# A minibinder at the histidine loop and strand face of a SLAP domain-containing protein

A histidine on a loop marks one end of this site on the SLAP domain-containing protein from Bacillales. Beside it lies a face of β-strands bearing tryptophans and aliphatic side chains, bordered by a short helical stretch. All structures and binding effects described here come from computation, and none has been measured.

Target sequence: MQHLQFETAWDKTLSAKDRHFIQEIFLETRISASKENILFTPLWQAVNHQGALLVTVLIHNFSTRALSFNDQTLLYLENGETVAEYSFTLPQLNITGKTSMPWTFIFPATRLNQQPLFENGELVIPE

Starting minibinder, 73 residues: DKEEALKEFEEFLEENPSFAHLYFLAEDEKKLEALLKAFEEFLEAVEKNDLDPDDAYDKFIDLFEEYEKEEEQ

A model of the two together, with the target as the first chain:
Amino acid sequence: MQHLQFETAWDKTLSAKDRHFIQEIFLETRISASKENILFTPLWQAVNHQGALLVTVLIHNFSTRALSFNDQTLLYLENGETVAEYSFTLPQLNITGKTSMPWTFIFPATRLNQQPLFENGELVIPE
Amino acid sequence: DKEEALKEFEEFLEENPSFAHLYFLAEDEKKLEALLKAFEEFLEAVEKNDLDPDDAYDKFIDLFEEYEKEEEQ
């Protein structure tokens, strides 16, 4: 059975409103429609004032193995085109088997290939 | 000033990615001003060693909520 967890800093700082919204999205998406072991469900996106791209997702680990990010490349795509690419090392983020956790990934401004339109955006692990 | 405070906040989030979601608290300009005011007071409290940084984040959220109410018309 898939579980929803919040990383410690998230748990301390997340508003009741946003916590409930994430819980709703979790209930709608906690069952994989595909056979993928890892899925990123979009929640929010923005470009900050320094030009960095912030992508907030609900990370679903549908496998039985822990998921961690050690020099892990992620792509932010819009309509199949790579808008941003960056490699993340996040020792604070360890997602146990059958667990979903929200997270915000920051792509530095220098790693954007084009201006985001925030249309059909998705975060993926490249194959 | 506001531009400098915003730069400091955004740099803080890049250096502390567990907190990057705090960027999205500022849904509009009024909330952004409240957020930056709360962030500056948070930094002052940490610099004075009045609060442990982990405990200071609870205060930051409380300050943001208080200043957000002050910015409403």

In the starting design, Glu10 on binder helix 1 lies against target Asn48, His49 and Gln50, hydrogen bonding to the His49 side chain and the backbone of His49 and Gln50. Binder helix 2 covers the strands and reaches target Ala9, Trp10 and Thr13, and helix 4 also meets Thr13. Each mutant is made from the current lead, initially this design, and compared with it.

## The target's His49 loop and neighbouring strands

E10M/P17I/H21I/Y23M is predicted to impair binding severely. The complex cannot be modelled reliably, so the new contacts are unknown. Aliphatic side chains cannot reproduce the hydrogen bonds from binder Glu10 to the loop or from His21 to target Thr13, which may explain the loss. Binder Pro17, against target Leu90, and Tyr23, against Asn48 and Leu54, also change.

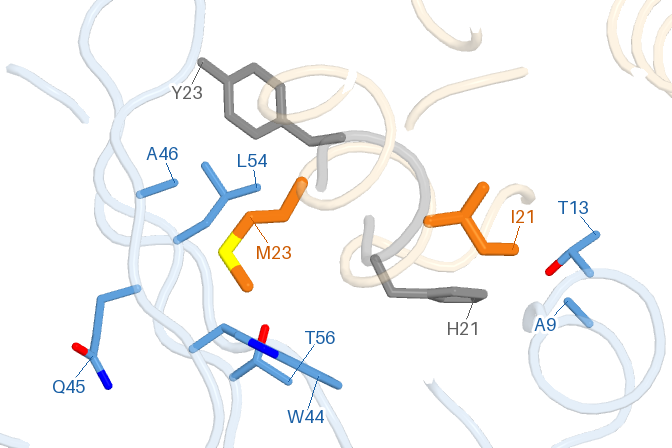
Y23M and H21I near target Thr13, Trp44 and Leu54, with old side chains gray, new ones orange and target residues blue. Here and below, any dashes link polar atoms that lie close in one sampled model; the text counts only contacts that most of the models share.

L6N/E10S/L22F/I61M also gives a large predicted loss and no dependable binding mode. Serine is probably too short to bond to the loop as binder Glu10 does, and asparagine offers target His49 less nonpolar surface than Leu6. The other substitutions alter binder residues next to target Thr13.

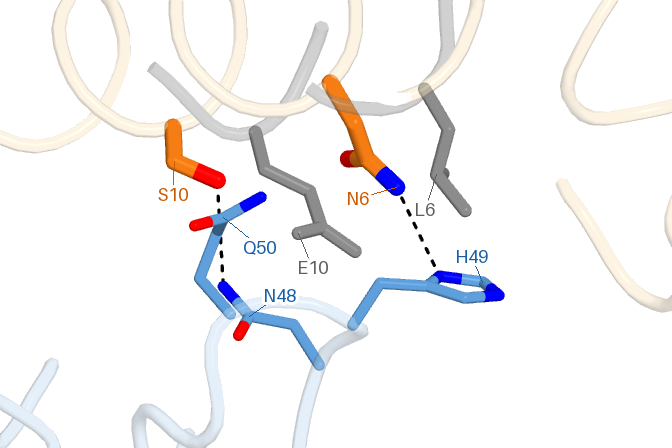
E10S and L6N beside target Asn48, His49 and Gln50.

K7Q is predicted to be neutral. Binder Lys7 rests against target Gln50, whereas glutamine only grazes it, so this contact appears to contribute little. The starting design remains the current lead.

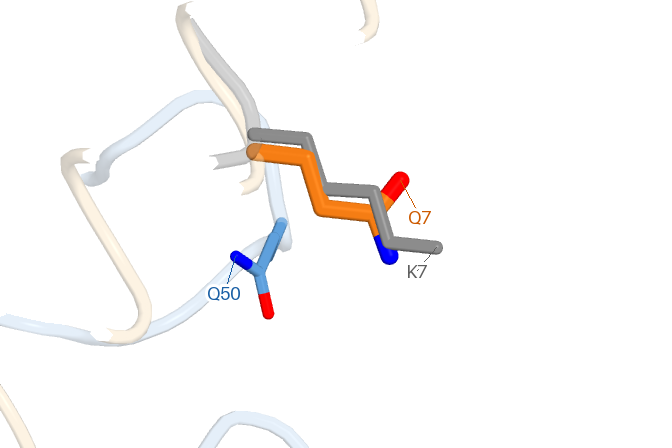
K7Q beside target Gln50.

K7G/E10Q/H21F/F24M is expected to reduce affinity sharply. No reliable complex emerges. Binder Glu10 loses its charge, His21 its ability to bond to target Thr13, and Phe24 the ring that covers target Trp44, Gln45, Ala46 and Leu54. Glycine may also destabilize helix 1.

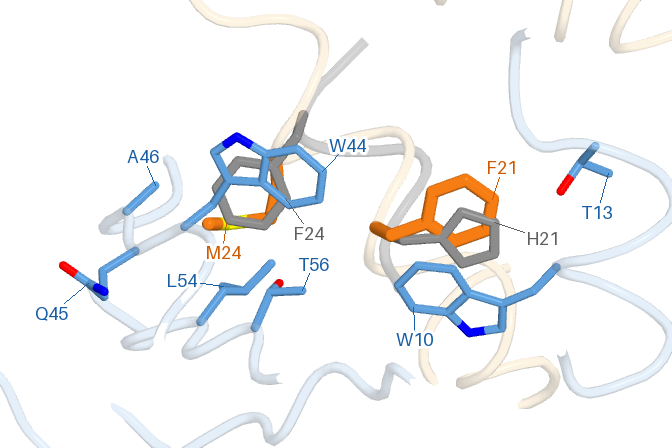
F24M and H21F near target Trp10, Thr13, Trp44 and Leu54.

E14I leaves predicted affinity essentially unchanged and is not retained. Both side chains contact target Ile106, and binder Glu10 gains a hydrogen bond to target Gln50. A better hydrophobic match at this spot seems insufficient by itself.

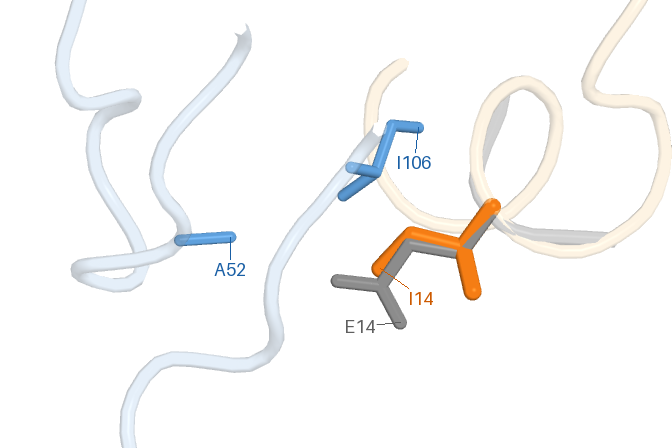
E14I near target Ile106 and Ala52.

## Contacts along binder helices 1 and 2

E11D/S18Q/F24R is predicted to boost binding. Binder Asp11 hydrogen bonds to target Gln50, where Glu11 had no steady partner. Binder Gln18 gives up the serine's bond to target Glu7 but reaches Ala9, Gln92 and Trp103, hydrogen bonding to Gln92. Binder Arg24 covers less of the strands than phenylalanine, yet keeps target Trp44 and forms a salt bridge with Asp18. Binder Tyr23 meanwhile shifts from target Asn48 toward Ala46 and Thr104. Any of these changes could contribute, and the triple mutant becomes the current lead.

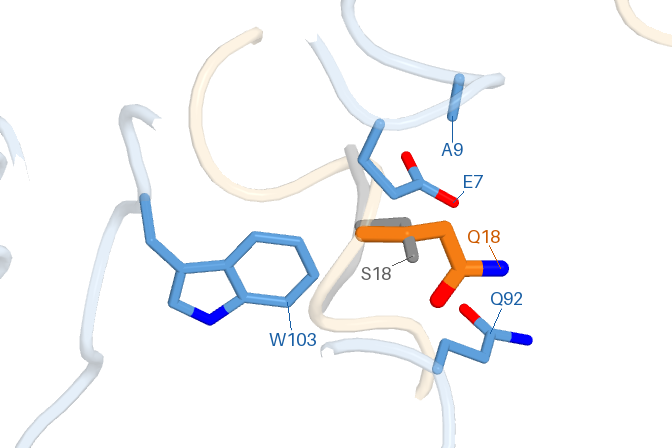
S18Q among target Glu7, Ala9, Gln92 and Trp103.

For E10Q/E14H/F19L, the prediction is a large loss. The binder can no longer be placed with confidence. Its Glu14 had touched target Ile106, and its Phe19 target Ala9. Glutamine preserves the length of binder Glu10, but a neutral amide is generally a weaker acceptor than a carboxylate, which could loosen the hold on the loop backbone.

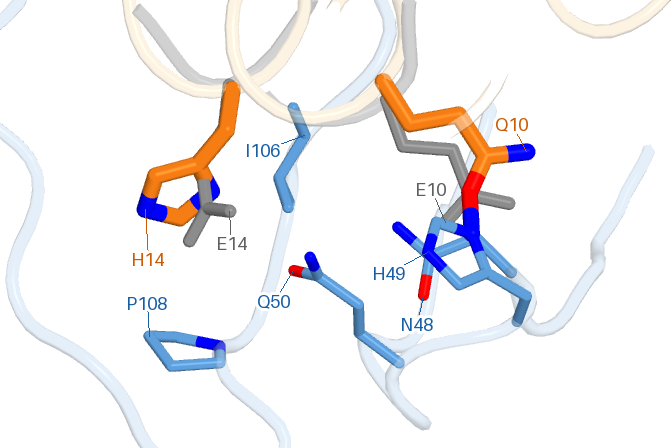
E10Q and E14H near target Asn48, His49, Gln50 and Ile106.

K7Q/E14I/L22M/A26Y is expected to enhance affinity. Binder Met22 settles against target Thr13, which leucine only brushed, and Pro17 gains contact with target Gln92 and Trp103. Binder Gln7 and Ile14 touch the target only lightly, and Tyr26 has no steady partner in this model. Since K7Q and E14I were each neutral in the starting design, position 22 or 26 is the likelier source of the gain. All four substitutions are carried forward.

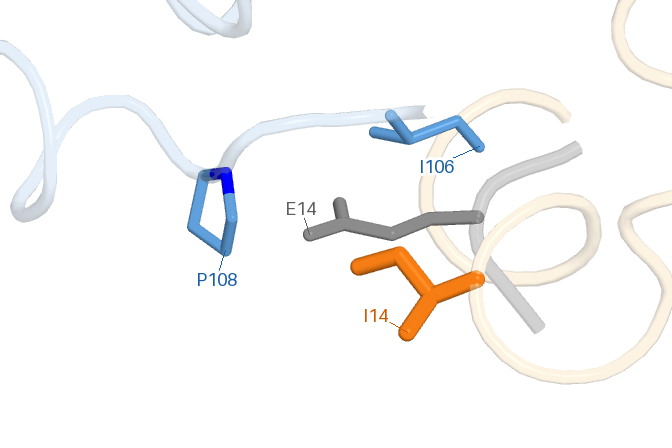
E14I near target Ile106 and Pro108.

Q7H/E15N/A20Y is predicted to be strongly deleterious. Binder His7 meets target His49 instead of Gln50, and Asn15 loses a faint contact with target Gln92. Binder Tyr20 touches target Thr104 and Ile106, as alanine did, but Glu10 loses its contacts with target Gln50, including the backbone bond. A large ring in an alanine-sized space may prop the binder away from the loop.

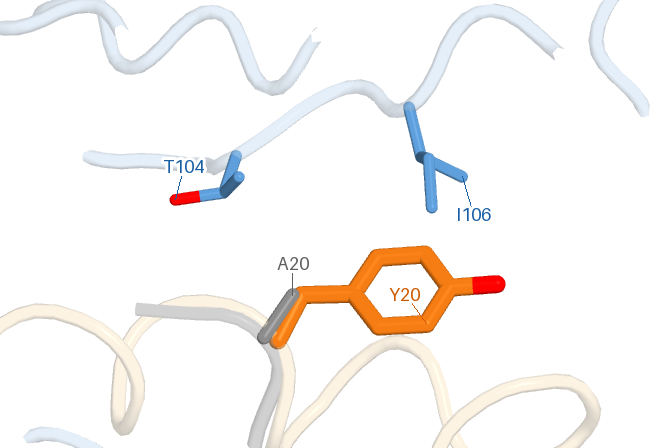
A20Y against target Thr104 and Ile106.

F19V/R24F/K59I/E65Q is predicted to diminish binding greatly. Binder Val19 scarcely reaches target Ala9, and Phe24 trades the salt bridge for its original strand contacts. Binder Gln65 bonds to the backbone of target Lys12, while position 59 stays clear of the target. Binder Glu10 again lets go of target Gln50. Valine, smaller than phenylalanine and less suited to a helix, is one plausible cause.

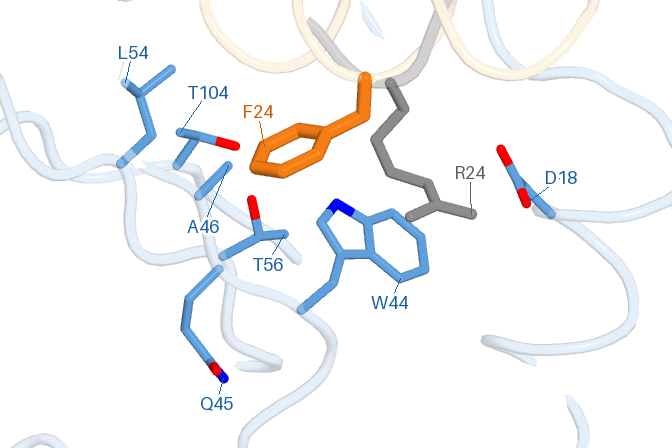
R24F near target Asp18, Trp44, Gln45, Ala46 and Leu54.

A large loss is likewise predicted for E3R/Q18F/M22F/R24L. Binder Arg3 loses a marginal contact with target His49. Binder Phe18 meets target Glu7, Gln92 and Trp103 but leaves Ala9, Phe22 stays on Thr13, and Leu24 contacts Trp10 and Trp44 with no salt bridge. The bond from binder Glu10 to the target Gln50 backbone disappears, suggesting that the added rings may shift the binder.

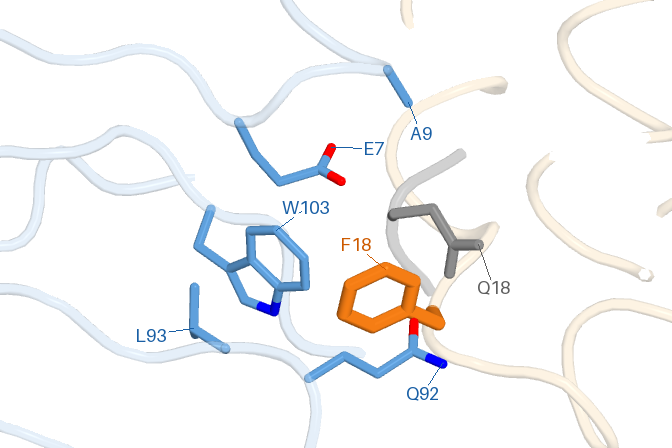
Q18F among target Glu7, Ala9, Gln92 and Trp103.

E10Q/M22H/F64L is expected to reduce affinity drastically. No trustworthy complex is obtained. Besides neutralizing binder Glu10, this mutant places a polar ring at position 22 and shrinks Phe64, both next to target Thr13. Every replacement of Glu10 has coincided with an undefined binding mode, though always alongside other substitutions.

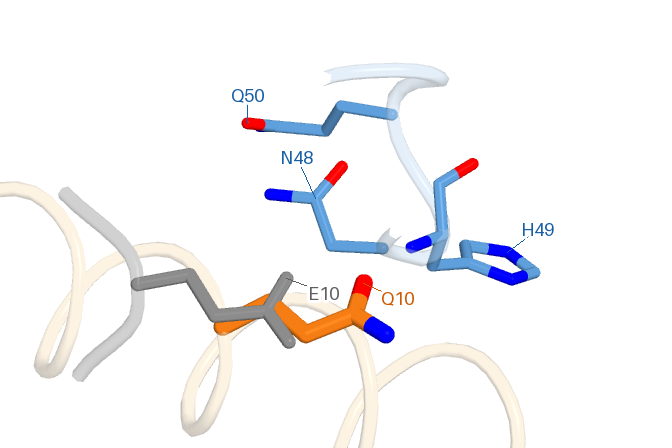
E10Q beside target Asn48, His49 and Gln50.

## Binder helix 4 and the margins of the site

K59L is predicted to be beneficial and becomes the current lead. Neither side chain at binder position 59 makes steady contact with the target, and binder His21 loses some packing against target Thr13 and Leu14. The contacts do not explain the gain; leucine may stabilize the binder's own fold.

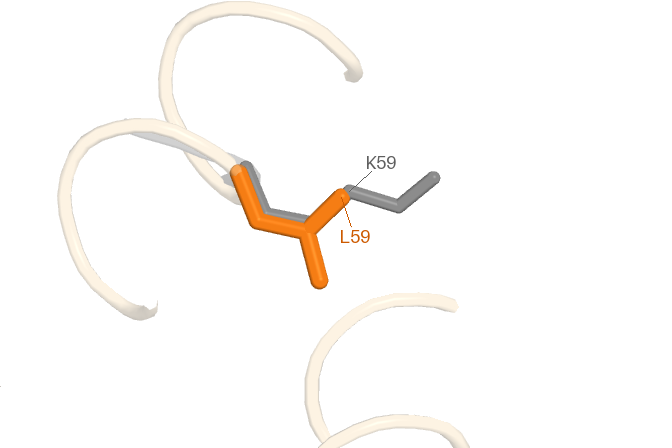
K59L, with no target residue close enough to be drawn.

L13K/E15S/A20D/D58N is predicted to impair binding heavily. Its docking is too uncertain to assign contacts. Aspartate would bring a charge into the snug contact between binder Ala20 and target Thr104 and Ile106, and asparagine cannot keep the salt bridge from binder Asp58 to target Lys12. Binder Leu13 and Glu15 had only marginal target contacts.

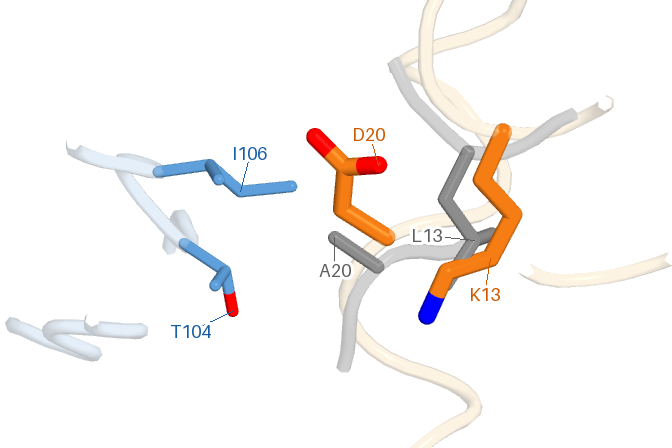
A20D and L13K near target Thr104 and Ile106.

With I61V, the predicted effect is neutral. Binder Val61 contacts target Lys12 and Thr13 just as isoleucine does, so the extra carbon appears dispensable. The current lead keeps Ile61.

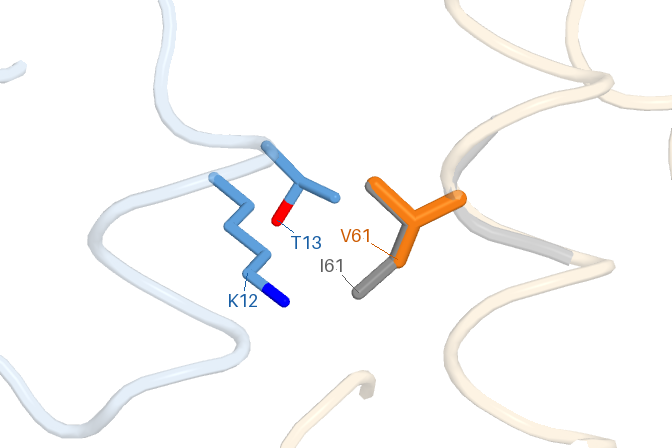
I61V against target Lys12 and Thr13.

Q7E makes no appreciable difference to predicted binding and is set aside. In the current lead the backbone of binder Gln7 hydrogen bonds to target Gln50, whereas Glu7 only skims that residue. This edge position seems to tolerate either charge or none.

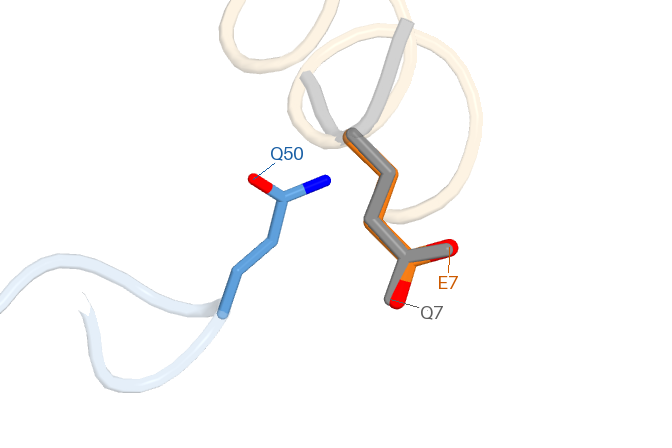
Q7E beside target Gln50.

## Binder helix 2 at target Thr13 and Trp44

M22L/L25N/D50G yields a large predicted loss. Binder Leu22 largely withdraws from target Thr13. Binder Asn25, unlike leucine, reaches target Ala46 and bonds to the Val47 backbone, but Tyr23 loses its contact with target Ala46 and its hydrogen bond to Thr56. The new contacts may therefore come at the cost of how helix 2 sits on the strands. Binder position 50 has no steady target contact before or after.

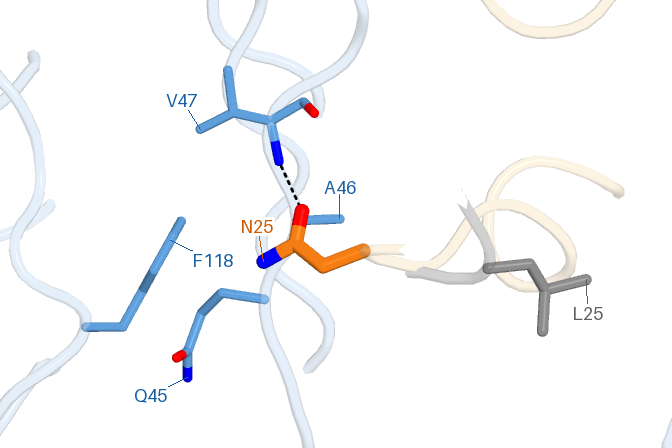
L25N near target Gln45, Ala46 and Val47, with the old binder laid onto the new pose.

M22L alone is predicted to be deleterious, though less so than the triple mutant. Leucine again makes only glancing contact with target Thr13, and a new hydrogen bond from binder Gln18 to target Gln92 does not compensate. Methionine's longer, unbranched side chain probably fits the gap better, supporting its role in the earlier gain. Met22 stays.

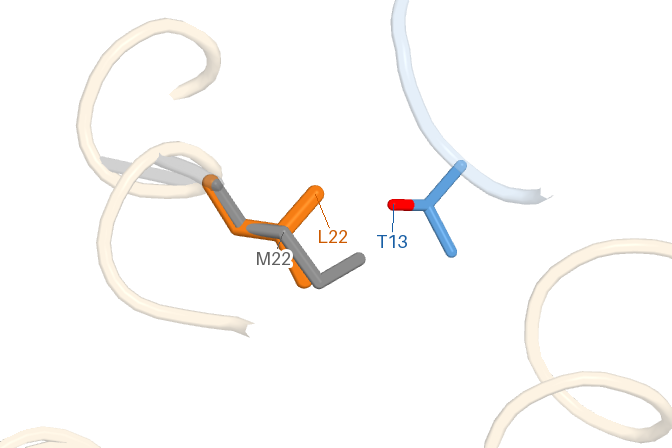
M22L beside target Thr13.

R24L is predicted to be neutral and is not adopted. Binder Leu24 keeps the contact with target Trp44 but cannot pair with Asp18. The salt bridge thus appears optional, and the large loss predicted for E3R/Q18F/M22F/R24L probably arises from its other substitutions.

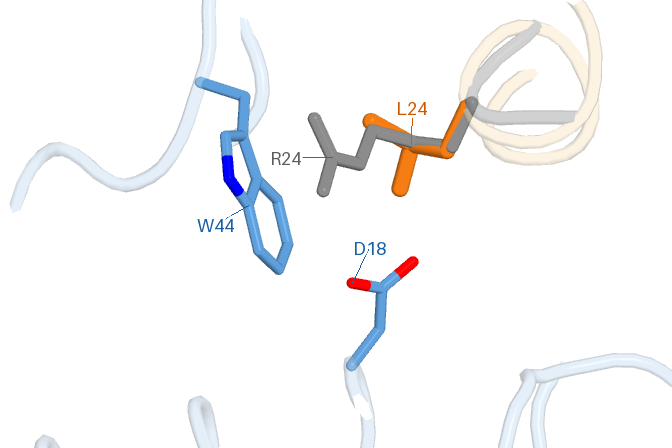
R24L near target Asp18 and Trp44.

## The whole interface

The best design carries K7Q/E11D/E14I/S18Q/L22M/F24R/A26Y/K59L. It is predicted to improve binding greatly over the start, and its interface is modelled with confidence.

Final sequence: DKEEALQEFEDFLIENPQFAHMYRLYEDEKKLEALLKAFEEFLEAVEKNDLDPDDAYDLFIDLFEEYEKEEEQ

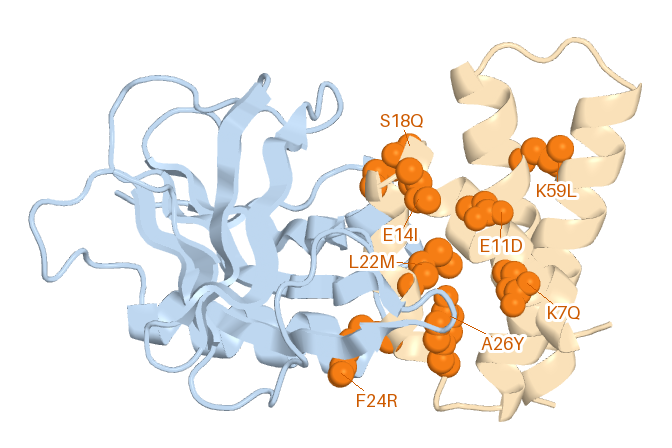
The final complex, with the target pale blue, the binder pale orange and side chains that differ from the start as orange spheres.

At the target's His49 loop, the predictions favor a glutamate at binder position 10, bonding to the backbone of His49 and Gln50. Binder Leu6 and Tyr26 contact target His49, and Asp11 bonds to Gln50. Across the strands they favor a small binder Ala20 against target Thr104 and Ile106, Tyr23 over Ala46 and Leu54 with a hydrogen bond to Thr56, and Pro17 and Gln18 beside Trp103. Binder position 24 covers target Trp44 about equally well as arginine or leucine.

On the target's helical side, the favored binder has Phe19 against Ala9, His21 against Trp10 and bonded to Thr13, methionine at position 22 reaching Thr13, and Asp58 paired with Lys12. Binder position 61 accepts isoleucine or valine, positions 7 and 14 appear permissive, and leucine is preferred to lysine at 59, away from the interface.

The predictions disfavor leucine at binder position 22. On the weaker evidence of combined substitutions, they also argue against replacing Glu10 or His21, shrinking Phe19, putting bulk or charge at position 20, and adding aromatic rings at positions 18 and 22.